# Mutating a nanobody against Candida Complex 1 LYR protein

Target, Candida Complex 1 LYR protein: MPFSRTFATKSTIKNALSLEEFLFRSRAISIYRELCREIYKTHERQDLMRFLRDEFKVNSKQSDLQYRKYLLSQALNTINQMTASLGITIKKNL

Starting nanobody, numbered sequentially: QVQLQESGGGLVQAGGSLRLSCAVSGITVSDANMYWYRQAPGKQRELVAIISITGRTWYADSAKGRFTISRDNTKNTVYLQMDNLKPEDTAVYYCNALYGPDSYWGQGTQVTVSS

Predicted structure:
């Protein structure tokens, strides 16, 4: 069924948010995988992996994309502080 | 203006307990990753505990099983409950907030554990 101009605008907005969310999710998954690979190589992997997994899990349940971006940035900075305190070097191509 | 004010330090005998408080103004604590650090004289500052924005916690090995970080969003305050204190826990304890790109520090509170 054809829809009004307003419906087309809503559909376009949905697609834009869906695309931006898809790109963010793809980036977040890539970052997660890279961090897991680097953390697994360390003797502190149990605690770091637990923290990383939990932070990304909570992030994935959020609906507001800007908040998800903020949470990701804060998690990465915290992981940097944790690894610095533990004397661990992790590759950070993020 | 963001301010962090630590309190609750003091002198305690080994095996005792203290609860540190970090009262925060200028930001909402649930929007920041919150940290406790400590620094003994002549030593490097070390990370003790973390509570993230999402409520996830982490502890340094020296603190595990003895220290508990918590957050009270209604009082905009972060706590460090320290149990079974040891002389090696003697240090100035600092509250730290990471809010966006900015890091904020309190003035510190002295904890002294006597044997």
């Amino acid at each position: 069924m054809p829809f009004s101009r307003t419906f087309a605008t809503k559909s376009t907005i949905k697609n834009a948010l869906s695309l931006e969310e898809f790109l963010f999710r793809s980036r977040a998954i890539s970052i997660y995988r890279e961090l897991c690979r680097e953390i697994y190589k360390t003797h502190e992997r149990q605690d770091l992996m637990r923290f990383l997994r939990d932070e990304f899990k909570v992030n994935s349940k959020q609906s507001d994309l800007q908040y998800r971006k903020y949470l990701l940035s804060q998690a990465l900075n915290t992981i940097n502080q944790m690894t610095a305190s533990l004397g661990i070097t992790i590759k950070k191509n993020l | 203006q963001v301010q962090l004010q630590e309190s609750g330090g003091g002198l305690v005998q080994a095996g005792g307990s203290l609860r540190l408080s970090c009262a925060v103004s200028g930001i909402t604590v649930s929007d920041a990753n919150m940290y406790w650090y400590r620094q003994a004289p002549g030593k490097q500052r070390e990370l003790v505990a973390i509570i993230s924005i999402t409520g996830r916690t982490w502890y340094a090995d020296s603190a595990k099983g003895r220290f508990t970080i918590s957050r009270d969003n209604t009082k905009n305050t972060v706590y460090l409950q320290m149990d079974n204190l040891k002389p090696e826990d003697t240090a100035v304890y600092y509250c730290n907030a990471l809010y966006g790109p900015d890091s904020y520090w309190g003035q510190g509170t002295q904890v002294t554990v006597s044997s």

All structures and outcomes here are predictions, with no binding measurements behind them.

## Y99D and G100L

Q: In the binder's CDR3, Y99 grazes target Y70 and Q74, and G100's backbone hydrogen-bonds to target Y70. What do Y99D and G100L do?

A: The variant scores below the starting design. D99 hydrogen-bonds to target Y70 and L100 rests against target S73 and Q74, but position 100 loses its backbone bond, perhaps because that requires glycine's flexibility.

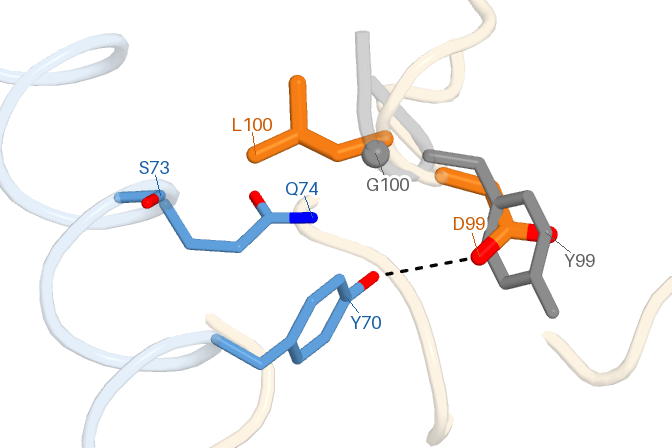
G100L and Y99D near target Y70, S73 and Q74, with old side chains gray, new ones orange and target residues blue. Only one of the repeated predictions is pictured each time, with dashes for its possible hydrogen bonds; the description keeps to bonds found in a majority of the models.

## N33H

Q: The binder's N33, in CDR1, hydrogen-bonds to target T78 and the backbone of target Q74. How does N33H fare?

A: Predicted affinity is far lower, and no reliable binding pose emerges. The ring may be too bulky this close to the target helix.

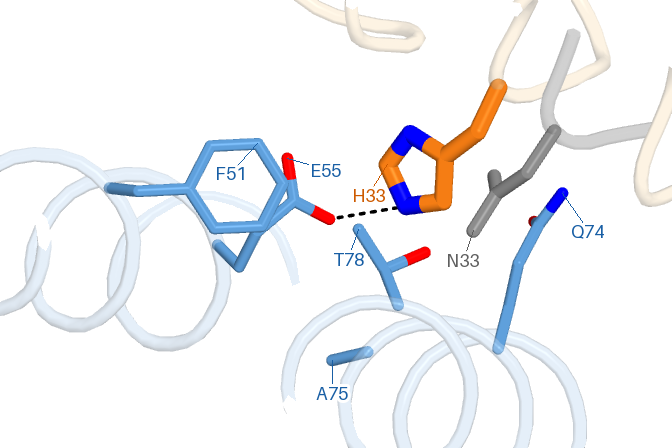
N33H beside target Q74, A75 and T78.

## N33L and W58D

Q: Besides N33's hydrogen bonds, the binder has W58 in CDR2 lying against target M82 and L86. What follows from N33L with W58D?

A: The pair scores far below the start, with no dependable pose. Leucine's side chain cannot hydrogen-bond, and aspartate puts charge against a greasy patch; either could be responsible.

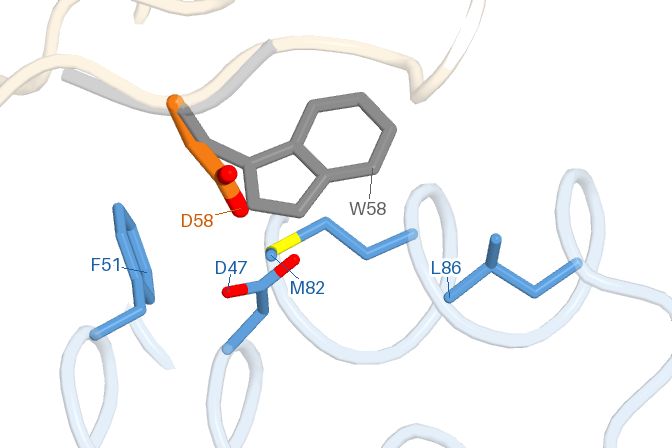
W58D near target F51, M82 and L86, with the variant laid onto the earlier design's pose.

## I50R

Q: The binder's I50, in CDR2, nestles against target T78 and M82. What does I50R do?

A: Predicted affinity is much lower and the pose uncertain. A long, charged side chain probably fits poorly in this largely nonpolar spot.

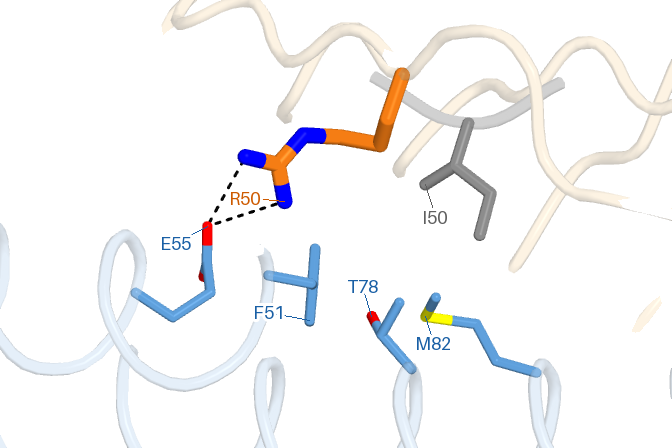
I50R beside target F51, T78 and M82.

## Y35N

Q: The binder's Y35, in CDR1, hydrogen-bonds to target T78 and leans on T78 and Q81. What about Y35N?

A: It scores about level with the start, which is retained. N35 only brushes target Q81, but new hydrogen bonds from binder N96 to target Q81 and binder L47's backbone to target S85 may compensate.

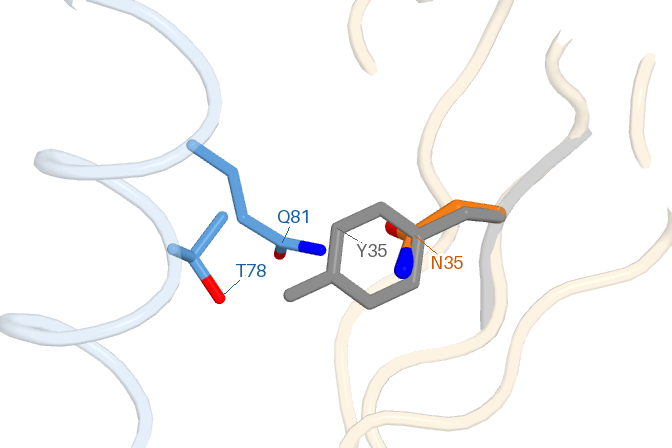
Y35N beside target T78 and Q81.

## S52R and Y99M

Q: The binder's S52, in CDR2, touches target F51 and hydrogen-bonds to target E55, while its Y99 makes little contact. How do S52R and Y99M fare?

A: The variant scores far below the start and lacks a trustworthy pose. Arginine could complement target E55 in charge but may not fit, though Y99M could also contribute.

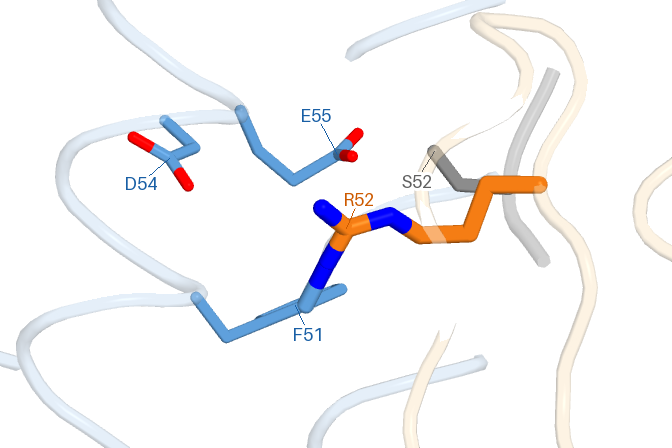
S52R near target F51, D54 and E55.

## S52T and L98V

Q: Binder S52 bonds to target E55, while L98, in CDR3, lies against target Q74 and N77 and bonds to Q74 through its backbone. What do S52T and L98V do?

A: Predicted affinity is higher, making this the best design so far. T52 keeps the hydrogen bond and adds packing against target E55, while V98 retains only its backbone bond. Threonine's extra methyl plausibly helps, but neither mutation is tested alone.

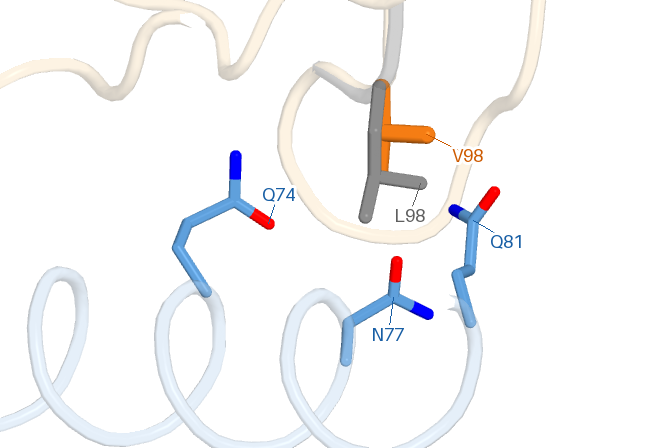
L98V near target Q74, N77 and Q81.

## N33Q and W58M

Q: Binder N33 bonds to target Q74 and T78, and binder W58 now covers target F51, M82 and L86. What happens with N33Q and W58M?

A: The variant scores far below the best design so far, with no reliable pose. Both mutations keep the general chemistry, so shape may matter: glutamine is longer, and methionine lacks a broad ring.

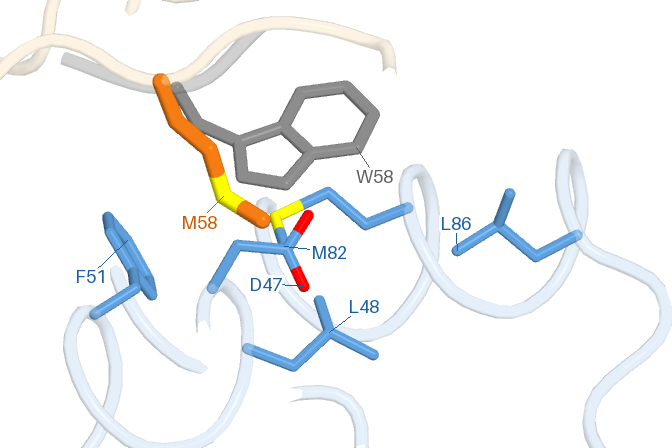
W58M near target F51, M82 and L86.

## W58S

Q: What does W58S alone do to the binder, given that tryptophan spans target F51, M82 and L86?

A: Predicted affinity is far lower. S58 makes no lasting target contact, suggesting that covering this hydrophobic patch is central to the interface.

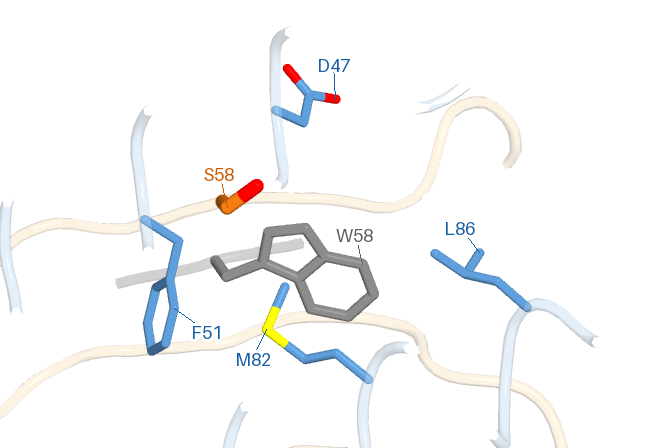
W58S near target F51, M82 and L86.

## T52S and Y99D

Q: Binder T52 sits against target F51 and E55, bonding to E55, and binder Y99 skims target Y70 and Q74. How do T52S and Y99D fare?

A: Together they score far below the best design so far. S52 keeps the hydrogen bond but loses the packing, which may be costly. D99 again bonds to target Y70, and again the variant suffers, so it too is suspect.

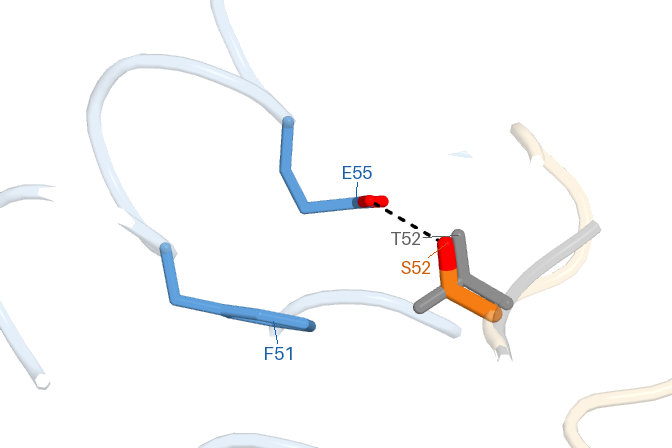
T52S beside target F51 and E55.

## A32D and N96D

Q: Binder A32, in CDR1, lightly touches target Q74, as binder N96, in CDR3, does target Q81. What follows from A32D and N96D?

A: Predicted affinity is much lower, and the pose is unresolved. The slight original contacts do not explain this; the new charges might be partly buried or disturb the loops.

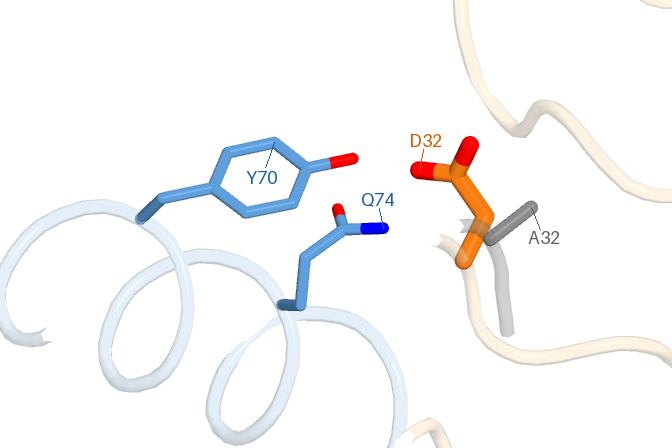
A32D near target Y70 and Q74, with the variant laid onto the earlier design's pose.

## D31L and N33S

Q: In the binder's CDR1, D31's backbone bonds to target Y70, and N33 bonds to target Q74 and T78. What do D31L and N33S do?

A: The variant scores above the best design so far and replaces it. L31 keeps the backbone bond, S33 bonds to target Q74, and binder G100 gains a backbone bond to that same glutamine. A smaller residue at 33 may let the loops settle closer, though removing the charge at 31 could also help.

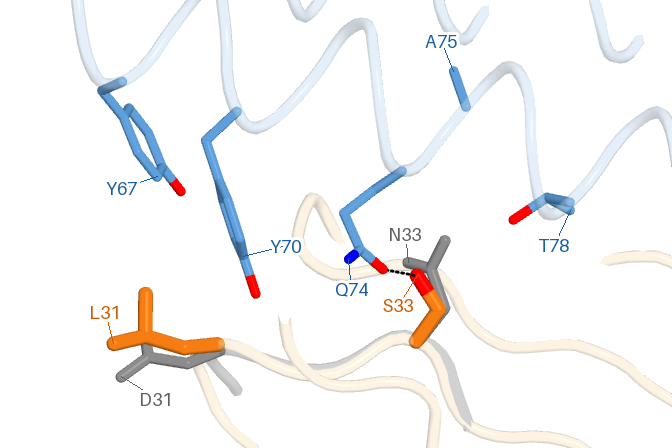
N33S and D31L near target Y70, Q74 and T78.

## I53E and G100D

Q: Binder I53, in CDR2, rests on target Y70, L71 and Q74, and G100's backbone bonds to target Y70 and Q74. What about I53E with G100D?

A: Predicted affinity is lower. E53 bonds to target Q74 and D100 to target S73 and N77, but both positions lose contact with target Y70, and binder S33 loses its bond to target Q74. The new polar contacts apparently do not repay those losses.

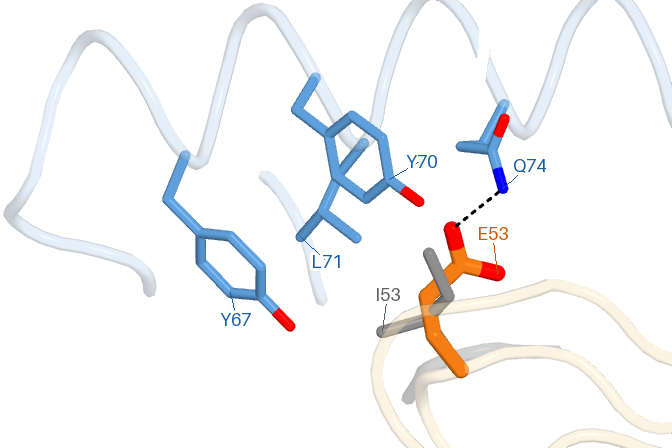
I53E near target Y70, L71 and Q74.

## R56N

Q: Binder R56, in CDR2, now only grazes target D54, E55 and V58. How does R56N fare?

A: It scores above the best design so far and is carried forward. N56 lies against target F51 and hydrogen-bonds to its backbone and to target R50 and E55. Binder T57's backbone also bonds to target R50. A short, neutral amide seems to suit these mixed charges better than a long cation.

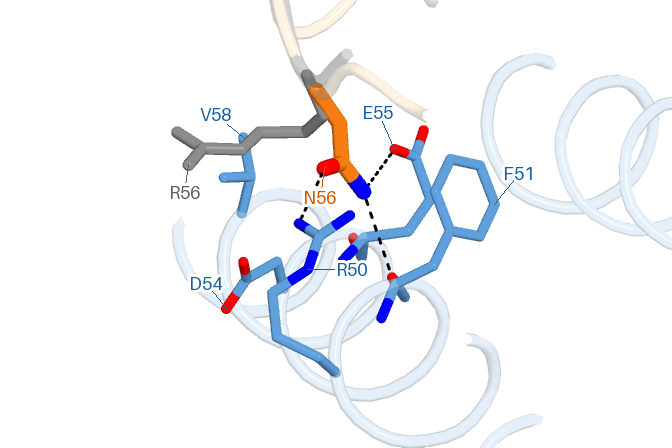
R56N near target R50, F51 and E55.

## T52W and Y99M

Q: Binder T52 contacts target F51 and bonds to target E55, while binder Y99 remains peripheral. What do T52W and Y99M do?

A: The pair scores below the best design so far. W52 reaches further, to target A75, T78 and I79, but gives up the E55 hydrogen bond, and M99 stays peripheral. The large ring may displace its neighbors, since binder Y35's bond and I50's packing with target T78 disappear.

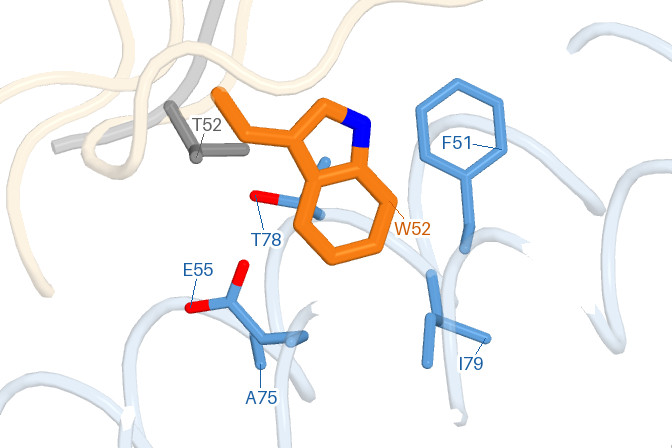
T52W among target F51, E55, A75, T78 and I79.

## L31R and I53P

Q: Binder L31 now lies against target Y70 as well as bonding to it, and binder I53 touches target Y70, L71 and Q74. What follows from L31R and I53P?

A: Predicted affinity is about unchanged, and the mutations are not kept. R31 preserves the Y70 contacts, while P53 only brushes target L71. New hydrogen bonds from binder S33, Y37 and N96 to target T78, S85 and Q81, respectively, may offset the lost packing.

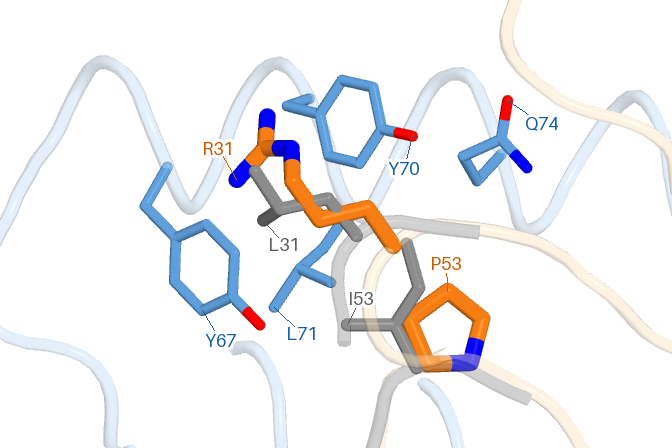
L31R and I53P near target Y70, L71 and Q74.

## What the target wants

The best design overall carries D31L, N33S, S52T, R56N and L98V, and scores far above the start with a confidently predicted interface.

Final sequence: QVQLQESGGGLVQAGGSLRLSCAVSGITVSLASMYWYRQAPGKQRELVAIITITGNTWYADSAKGRFTISRDNTKNTVYLQMDNLKPEDTAVYYCNAVYGPDSYWGQGTQVTVSS

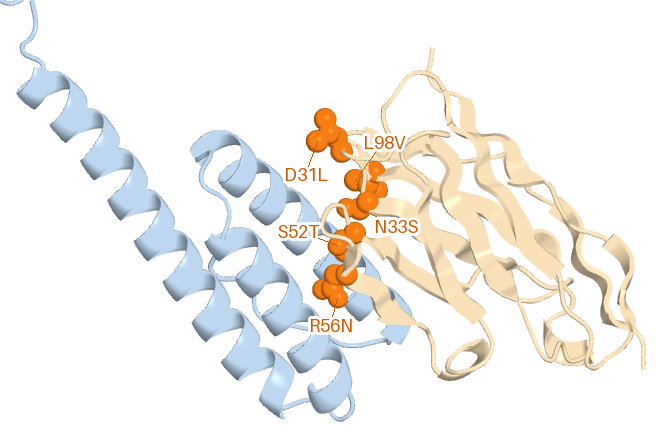
The final complex, with the target pale blue, the binder pale orange and side chains that differ from the start as orange spheres.

The predictions favor a binder that covers the target's hydrophobic patch at F51, M82 and L86 with a broad aromatic at 58, supported by a nonpolar residue at 50. Around target E55, they favor compact hydrogen-bonding side chains: threonine at 52 and 54, and asparagine at 56, which also reaches target R50. Near target Y70 and Q74, they favor a small polar residue at 33 and backbone bonds from binder 31 and G100. Binder positions 31, 35 and 53 appear more forgiving.

They disfavor shrinking binder W58, enlarging 33 or putting bulk at 52. Variants with arginine at 50 or new acids at 32, 53, 58, 96, 99 or 100 also score lower, although the acids all come paired with another mutation, so their individual costs are uncertain.